Mutating a minibinder against a lincosamide nucleotidyltransferase

A tryptophan in a loop was the most distinctive residue of this site on lincosamide nucleotidyltransferase A/C/D/E from Actinomycetota. The site also held a cluster of aspartates and a loop bearing a tyrosine. The binder was a helical protein of 89 residues.

Target sequence: MAAVMAASGVLAVLSALRAAGVTAWGDGGWGIDALLGTTTREHSDLDLVVLMPELSSVRATLSDIGFGIVLRDWLPAALAVADQASNEVDLHPISPDGIGGGHQELPDGGRFYYPRPVVGEIDGVVVDCVDATTQVLAHQGYTPTEKDLADLLLLRSLTD

Starting binder: GLEEIRRKTQFIVDEYDRIVAGEEAELGARALYRLLREVAAEIEAFKKSPEVQDLSGSEAREVLYMQGFLRRIGRELLTDPELRRQVLQ

This is the structural model for those sequences.
Amino acid sequence: MAAVMAASGVLAVLSALRAAGVTAWGDGGWGIDALLGTTTREHSDLDLVVLMPELSSVRATLSDIGFGIVLRDWLPAALAVADQASNEVDLHPISPDGIGGGHQELPDGGRFYYPRPVVGEIDGVVVDCVDATTQVLAHQGYTPTEKDLADLLLLRSLTD
Amino acid sequence: GLEEIRRKTQFIVDEYDRIVAGEEAELGARALYRLLREVAAEIEAFKKSPEVQDLSGSEAREVLYMQGFLRRIGRELLTDPELRRQVLQ
């Protein structure tokens, strides 16, 4: 059973990244909770959009706070790291577009676009997060789980 | 399961990189293409299995990434004239 990535752990990670001066936007389940300003369920991991030119700094910062274990290396699309307690951070690097967003390079040679982030909240702390429309688009291409269906319902309520 | 698919996909990616770099690889292009086709089918079967309901969001995206690597490598093995010749003989 995977560890639960609680809000305090999320904020510790985001605080460290902010102190390092690197970009990180909340994505996935925590990104949705940030858009809503409330925790809707337990989350097993933290998904972050980061900038590819800053990836070395992101990795160093995460390693300094204990996330030095590489779980999965699917670069350039994704990189998953963990700490000794099996807390997991999943990085999705993008190449900046010069206007606040960027493209994720996909393994098949395609690209997925992330526009500039929107502002959300986790436990009252302001964070950058992926907008609701982009998160809906990111759910396409695979069979949704029960968690995905619940997340999509929440996301659709935000895009009306 | 997912861990086996991860391991096999990573092996295919690593072998392909060795072939392209002209380094010593365990499989030639033909054998690699056969393995790639088998693993692609295993991933399709996995996506239809009950285990898919237990995936986290990042794991579900990971399955798509693995399929993407296999599609790209499969395409490249059939597009590069030298590799294509080896695959088809």
């Amino acid at each position: 059973m995977a560890a639960v990535m609680a809000a305090s752990g999320v904020l510790a990670v985001l605080s460290a990244l902010r102190a390092a001066g690197v970009t990180a936007w909340g994505d996935g389940g925590w990104g949705i909770d940030a858009l809503l300003g409330t925790t809707t369920r337990e989350h097993s991991d933290l998904d972050l959009v980061v900038l590819m030119p800053e990836l070395s700094s992101v990795r160093a910062t995460l390693s300094d706070i204990g996330f030095g274990i590489v779980l999965r290396d699917w670069l350039p699309a994704a990189l998953a790291v963990a700490d000794q307690a099996s807390n997991e951070v999943d990085l999705h690097p993008i190449s900046p577009d010069g206007i606040g967003g960027g493209h994720q390079e996909l393994p098949d040679g395609g690209r997925f676009y992330y526009p500039r982030p929107v502002v959300g909240e986790i436990d009252g702390v302001v964070v950058d997060c992926v907008d609701a429309t982009t998160q809906v688009l990111a759910h396409q291409g695979y069979t949704p789980t029960e968690k995905d269906l619940a997340d999509l319902l929440l996301l659709r309520s935000l895009t009306d | 399961g997912l861990e086996e698919i991860r391991r096999k996909t990573q092996f295919i990616v690593d072998e392909y990189d060795r072939i392209v770099a002209g380094e010593e690889a365990e499989l030639g292009a033909r054998a690699l293409y056969r393995l790639l086709r088998e693993v692609a089918a295993e991933i399709e079967a996995f996506k239809k299995s009950p285990e898919v309901q237990d995936l986290s969001g990042s794991e579900a995206r990971e399955v798509l990434y693995m399929q993407g690597f296999l599609r790209r490598i499969g395409r490249e093995l059939l597009t590069d004239p030298e590799l294509r010749r080896q695959v088809l003989q």

All structures were modelled and all binding effects predicted from them, so nothing was measured.

At the start, the binder's fourth helix made most of the contacts, and its first helix lay against the target's Arg72 and Trp74. Each trial mutated the best binder so far, called the reference, and was compared with it.

Trial 1. L64K and M66S changed two hydrophobic residues of helix 4: Leu64, which lay against target Gly141 and Tyr142, and Met66, which rested on target Trp74. The pair was predicted to render the binder less potent and was dropped. Lys64 hydrogen-bonded to the backbone of target Gln140, while Ser66 hardly reached the tryptophan. The new polar contact probably did not repay the lost packing.

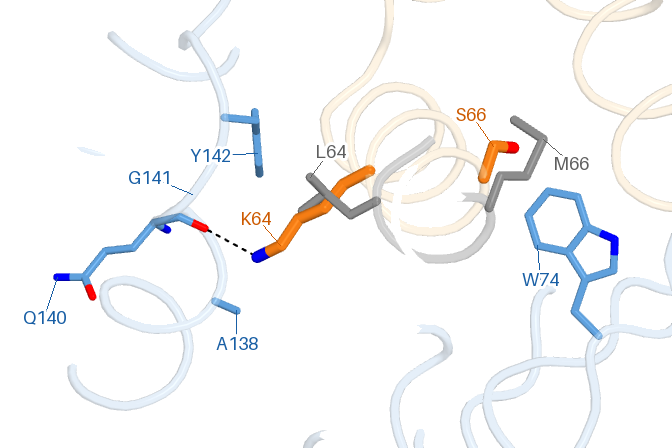
L64K and M66S, with old side chains in gray, new ones in orange, and target residues including Trp74, Gln140 and Tyr142 in blue. Throughout, dashed lines are the polar contacts of just the one model drawn; the description keeps to bonds found in a majority of the models.

Trial 2. R6L replaced the helix 1 arginine that leaned on target Arg72 despite their like charges, and M66R replaced the methionine on target Trp74. Once both were introduced, predicted binding became far weaker. No reliable bound arrangement emerged, so contacts could not explain the loss.

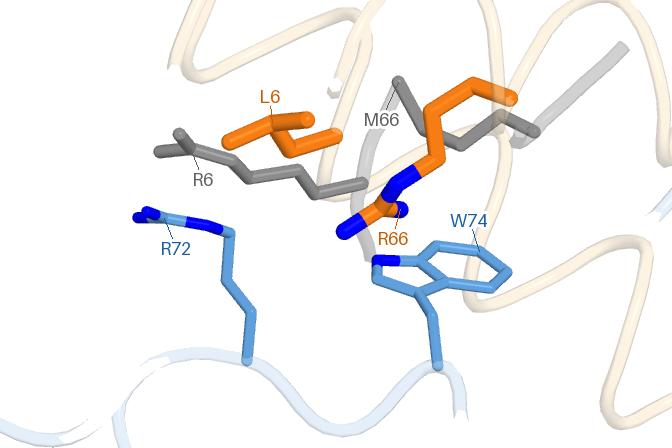
R6L and M66R with target Arg72 and Trp74.

Trial 3. K47R altered a helix 2 lysine with no lasting target contact, and A60S a helix 4 alanine against target Tyr142. This variant was predicted to associate more readily and became the reference. Arg47 hydrogen-bonded to the backbone of target Gly141, and Ser60 stayed against the tyrosine. Either might have improved the fit to that loop, but this trial could not separate them.

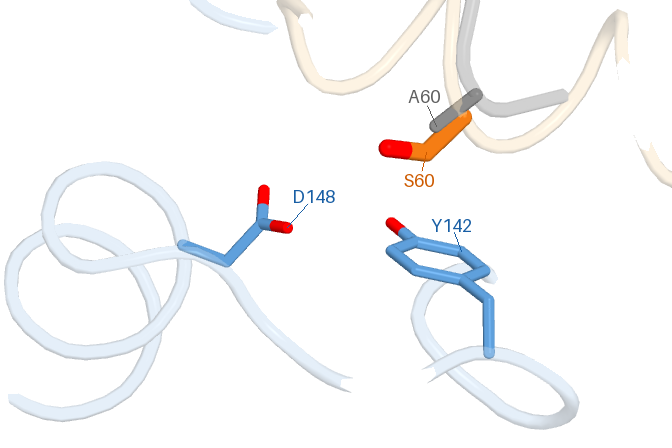
A60S with target Tyr142 and Asp148.

Trial 4. V13A, on helix 1 and without a steady target contact, came with S58A and Y65F on helix 4. Ser58 had hydrogen-bonded to target Asp45 and Asp90, while Tyr65 had nestled against target Ala77, Ala78 and Pro107 and hydrogen-bonded to Gln104. The mutations left the binder far less potent in the prediction. Phe65 kept the packing without the hydrogen bond, Ala58 only grazed the acidic cluster, and Ala13 found no partner. Losing the two hydroxyls was a plausible cause, though neither loss was tested alone.

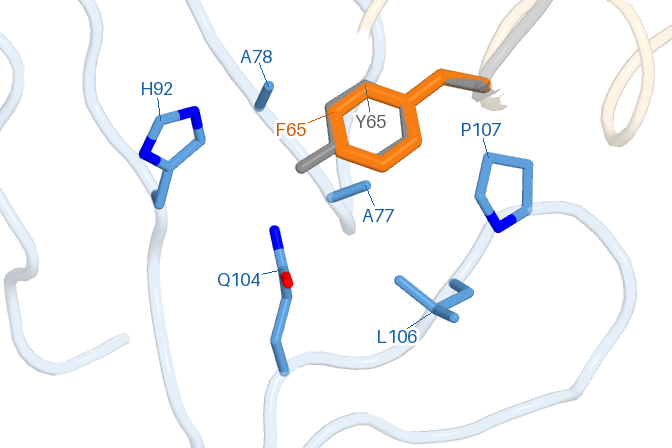
Y65F with target Ala77, Ala78, Gln104 and Pro107.

Trial 5. R6W replaced the arginine beside target Arg72, and V52N a helix 3 valine that brushed target Thr145. R61A removed a helix 4 arginine that formed a salt bridge with target Asp27 and a hydrogen bond with Tyr114. With all three in place, computed binding became far weaker. The binder could not be placed with confidence. Losing Arg61 was a reasonable suspect, but the other mutations might have contributed.

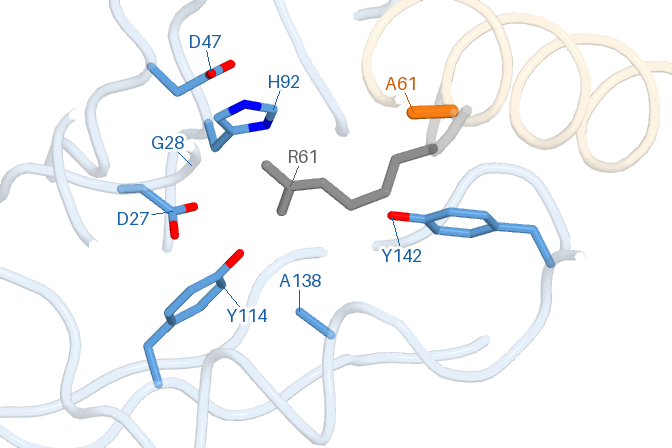
R61A with target Asp27, Asp47, His92 and Tyr114.

Trial 6. F69H changed a helix 4 phenylalanine lying against target Trp74 and Pro107, while R34E on helix 2 and Q86E on helix 5 changed residues outside the interface. The variant was expected to associate more readily, and all three mutations were carried forward. His69 preserved both packing contacts and added a hydrogen bond to the backbone of target Trp74, and neither glutamate engaged the target. A ring that could also hydrogen-bond seemed suited to this loop, although its share of the gain was not isolated.

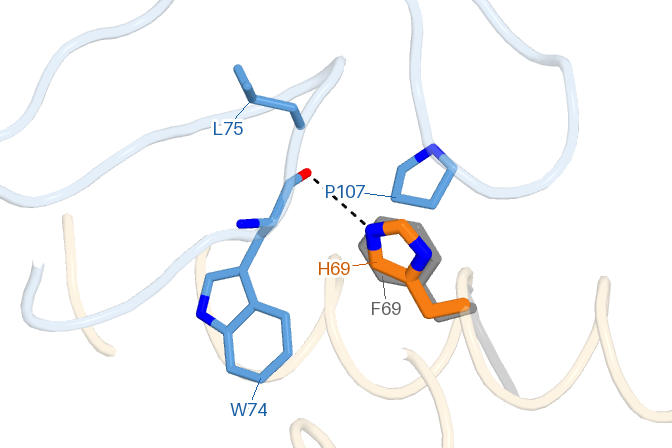
F69H with target Trp74, Leu75 and Pro107.

Trial 7. Q53F replaced a helix 3 glutamine that touched target Thr145 and hydrogen-bonded to the Glu146 backbone, and S58D replaced the serine bonded to target Asp45. Together they rendered the binder far less potent, as modelled. Phe53 made only glancing contact, Asp58 sat close to target Asp45, Asp47 and Asp90, and binder Arg47 lost its hydrogen bond. Repulsion among the carboxylates probably contributed.

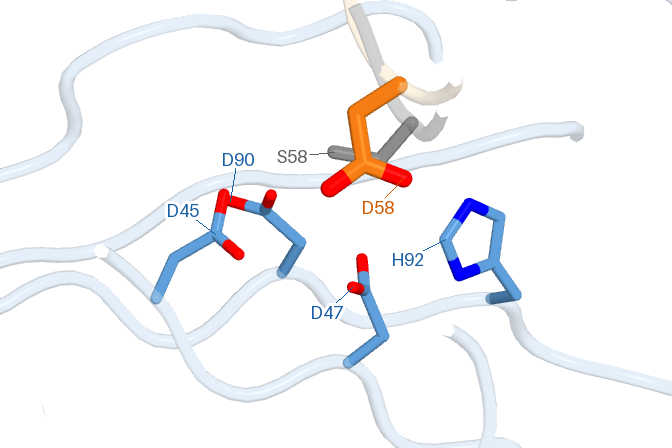
S58D with target Asp45, Asp47 and Asp90.

Trial 8. I5V shortened a helix 1 isoleucine that had no persistent target contact. Once it was introduced, predicted binding was neither appreciably tighter nor weaker, and the reference stood. Val5 also stayed clear of the target. The bond from binder Arg47 to target Gly141 disappeared, suggesting that it was worth little.

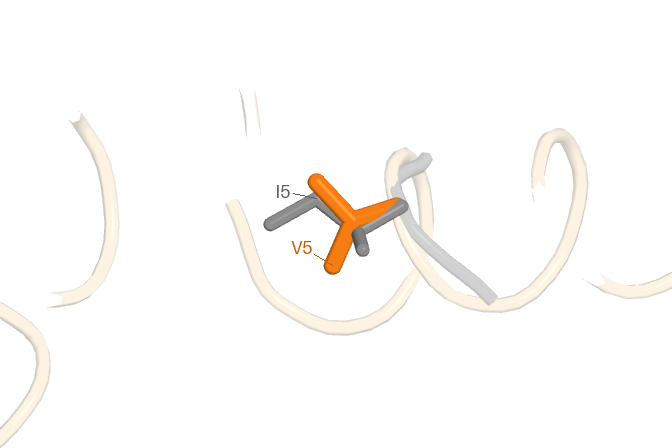
I5V, with no target residue near enough to draw.

Trial 9. S60A returned the serine against target Tyr142 to alanine. The variant was predicted to associate less readily, so Ser60 stayed. Ala60 still touched the tyrosine, but binder Arg47 and Leu64 both lost contact with target Gly141. This single reversal supported a contribution from the serine itself, perhaps through seating the helix against that loop.

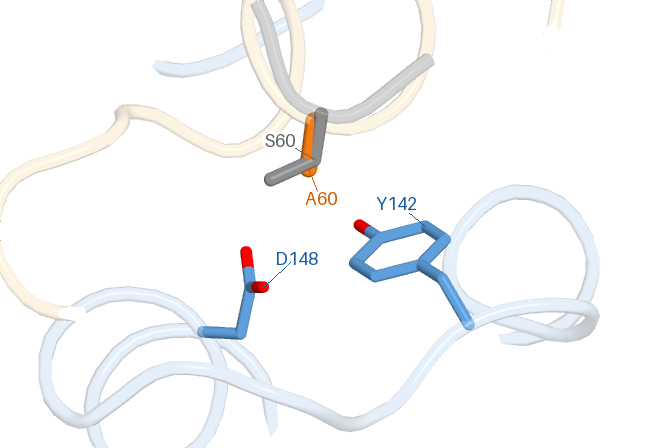
S60A with target Tyr142 and Asp148.

Trial 10. R6D reversed the charge beside target Arg72, L64T changed the leucine on target Gly141, and R75N changed a helix 4 arginine that skimmed target Asp108. The set was predicted to make the binder far less potent. No dependable model of the complex resulted, so the cause remained open. Any attraction between Asp6 and the target's arginine evidently could not rescue the combination.

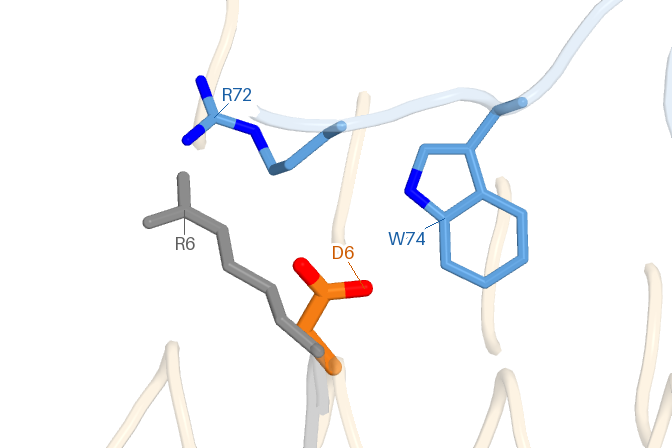
R6D with target Arg72 and Trp74.

Trial 11. R71P replaced the helix 4 arginine that formed a salt bridge with target Asp108. With the proline in place, modelled binding became far weaker. Pro71 held no steady contact with the target. Besides losing the charge pair, it probably disturbed the main binding helix, since proline lacks the amide hydrogen used in helical hydrogen bonds.

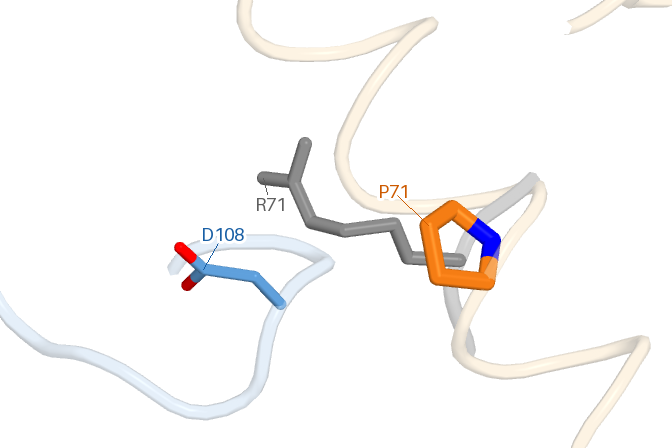
R71P with target Asp108.

Trial 12. L35R and K48A altered two helix 2 residues, neither in regular contact with the target. The variant was expected to associate about as readily as the reference and was not kept. Arg35 and Ala48 likewise stayed out of the interface, which probably explained the tolerance.

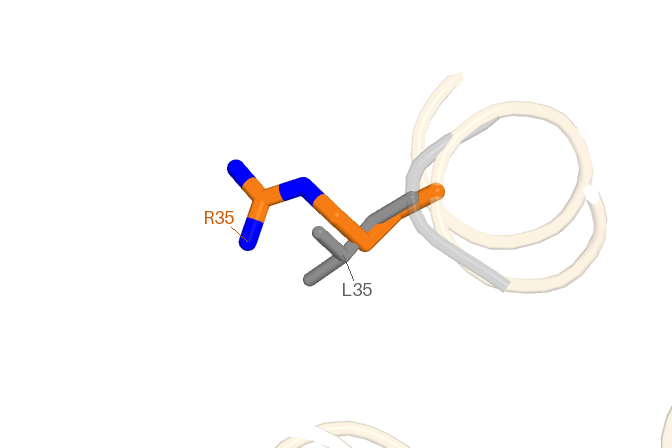
L35R, with no target residue close enough to show.

Trial 13. Q10V changed a helix 1 glutamine that hydrogen-bonded to the backbone of target Asp73 and touched Trp74, and M66R changed the methionine on that same ring. They rendered the binder far less potent in the calculation. There was no trustworthy complex to inspect. Both variants carrying Arg66 had now fared badly, hinting that this position preferred a nonpolar side chain, though each carried a second mutation.

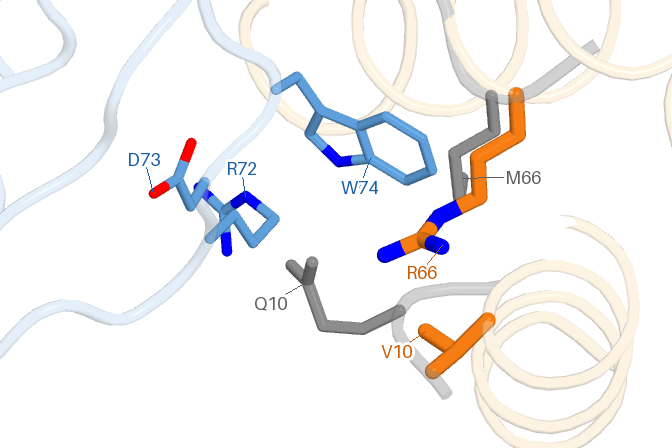
Q10V and M66R with target Arg72, Asp73 and Trp74.

Trial 14. D14N neutralized a helix 1 aspartate with no stable partner on the target. Once it was introduced, predicted binding became tighter, and this design became the reference. Asn14 had no partner either, and binder Arg47 lost its bond to target Gly141. The contacts did not explain the gain.

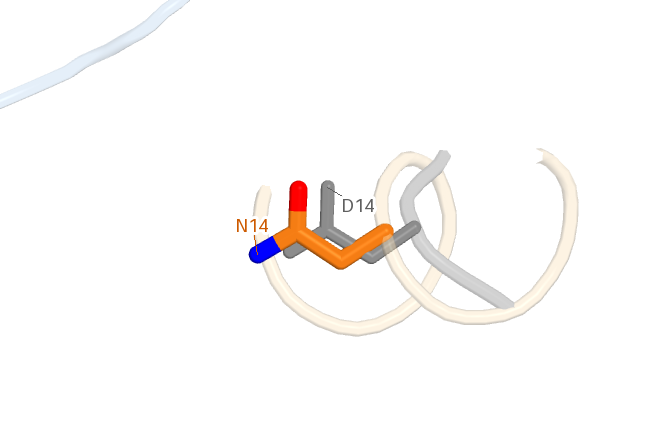
D14N, with no target residue near enough to draw.

Trial 15. T9Y replaced a helix 1 threonine against target Trp74, and R61Y the arginine that engaged target Asp27 and Tyr114. The variant was predicted to associate far less readily than the reference. Its position on the target was uncertain. Tyrosine could not have kept the salt bridge, as with alanine in trial 5, but crowding by Tyr9 was also possible.

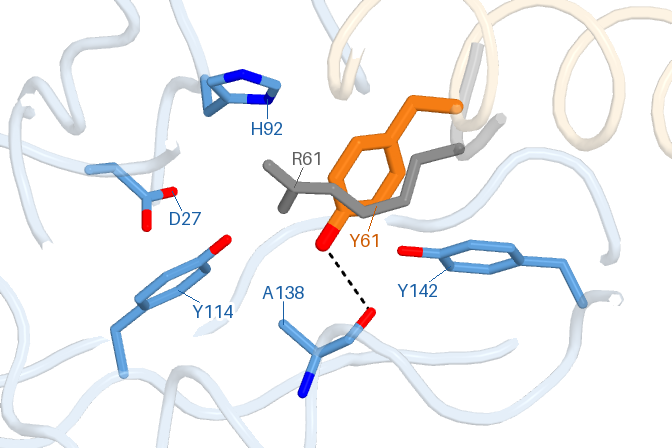
R61Y with target Asp27, His92, Tyr114 and Tyr142.

Trial 16. L55T changed a loop leucine that lightly touched target Thr145 and Lys147. E62Q changed a helix 4 glutamate that formed a salt bridge with target Arg72 and both touched and hydrogen-bonded to Trp74. The pair left the binder far less potent, as computed. Thr55 remained peripheral, and Gln62 kept only the packing. Binder Thr9 and Gln10 no longer packed against the tryptophan, although Gln10 and Ser58 gained hydrogen bonds. The lost charge pair seemed the likelier cause.

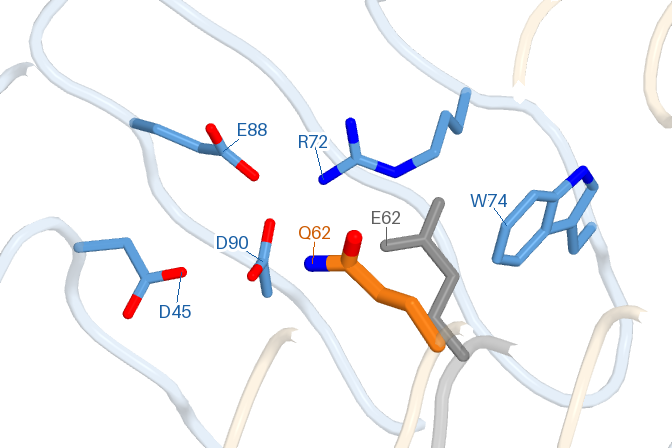
E62Q with target Arg72, Trp74, Glu88 and Asp90.

Trial 17. Q53I and S58K changed residues that made only faint contacts in this reference, Gln53 with target Pro144, Thr145 and Glu146, and Ser58 with the aspartate cluster. Once both were introduced, predicted binding became far weaker. Yet Lys58 formed salt bridges with target Asp45, Glu88 and Asp90, while Ile53 stayed marginal. The contacts did not readily explain this, though the lysine's approach to target Arg72, or the cost of stripping water from charged groups, might have offset the bridges.

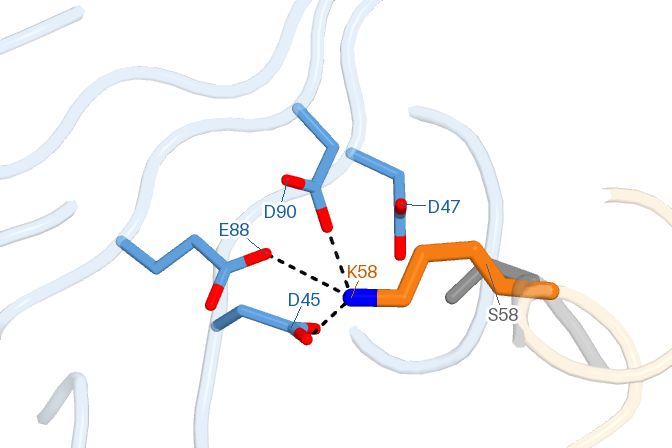
S58K with target Asp45, Asp47, Glu88 and Asp90.

The best design was that of trial 14, carrying D14N, R34E, K47R, A60S, F69H and Q86E. It was predicted to bind far better than the start, and its interface was modelled with confidence.

Final binder: GLEEIRRKTQFIVNEYDRIVAGEEAELGARALYELLREVAAEIEAFRKSPEVQDLSGSESREVLYMQGHLRRIGRELLTDPELRREVLQ

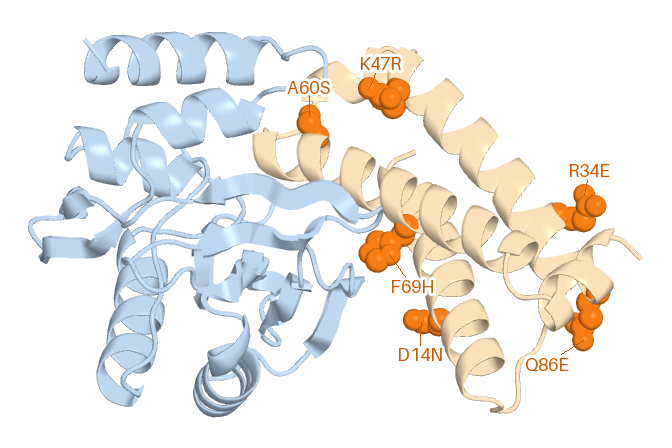
The final complex, with the target in pale blue, the binder in pale orange, and side chains that differ from the start as orange spheres.

Overall, the predictions favored a binder that surrounded target Trp74 with Thr9 and Gln10 from helix 1 and Glu62, Met66 and His69 from helix 4. They pointed to an acid at binder position 62 for target Arg72, a nonpolar chain at 66, and a ring able to hydrogen-bond at 69. Elsewhere on helix 4 they favored Ser60 and Leu64 against the target's Tyr142 loop, Arg61 for target Asp27, Tyr65 with its hydroxyl on target Gln104, and Arg71 for target Asp108. Outside the interface, they preferred asparagine to aspartate at binder position 14.

The predictions went against proline in the binding helix, removal of its salt bridges, and polar replacements for Leu64 or Met66. Serine at binder position 58 fared better than alanine or either charge, even facing an acidic patch. Most of these preferences came from combined mutations, and among them only those at positions 14, 60 and 71 were tested singly.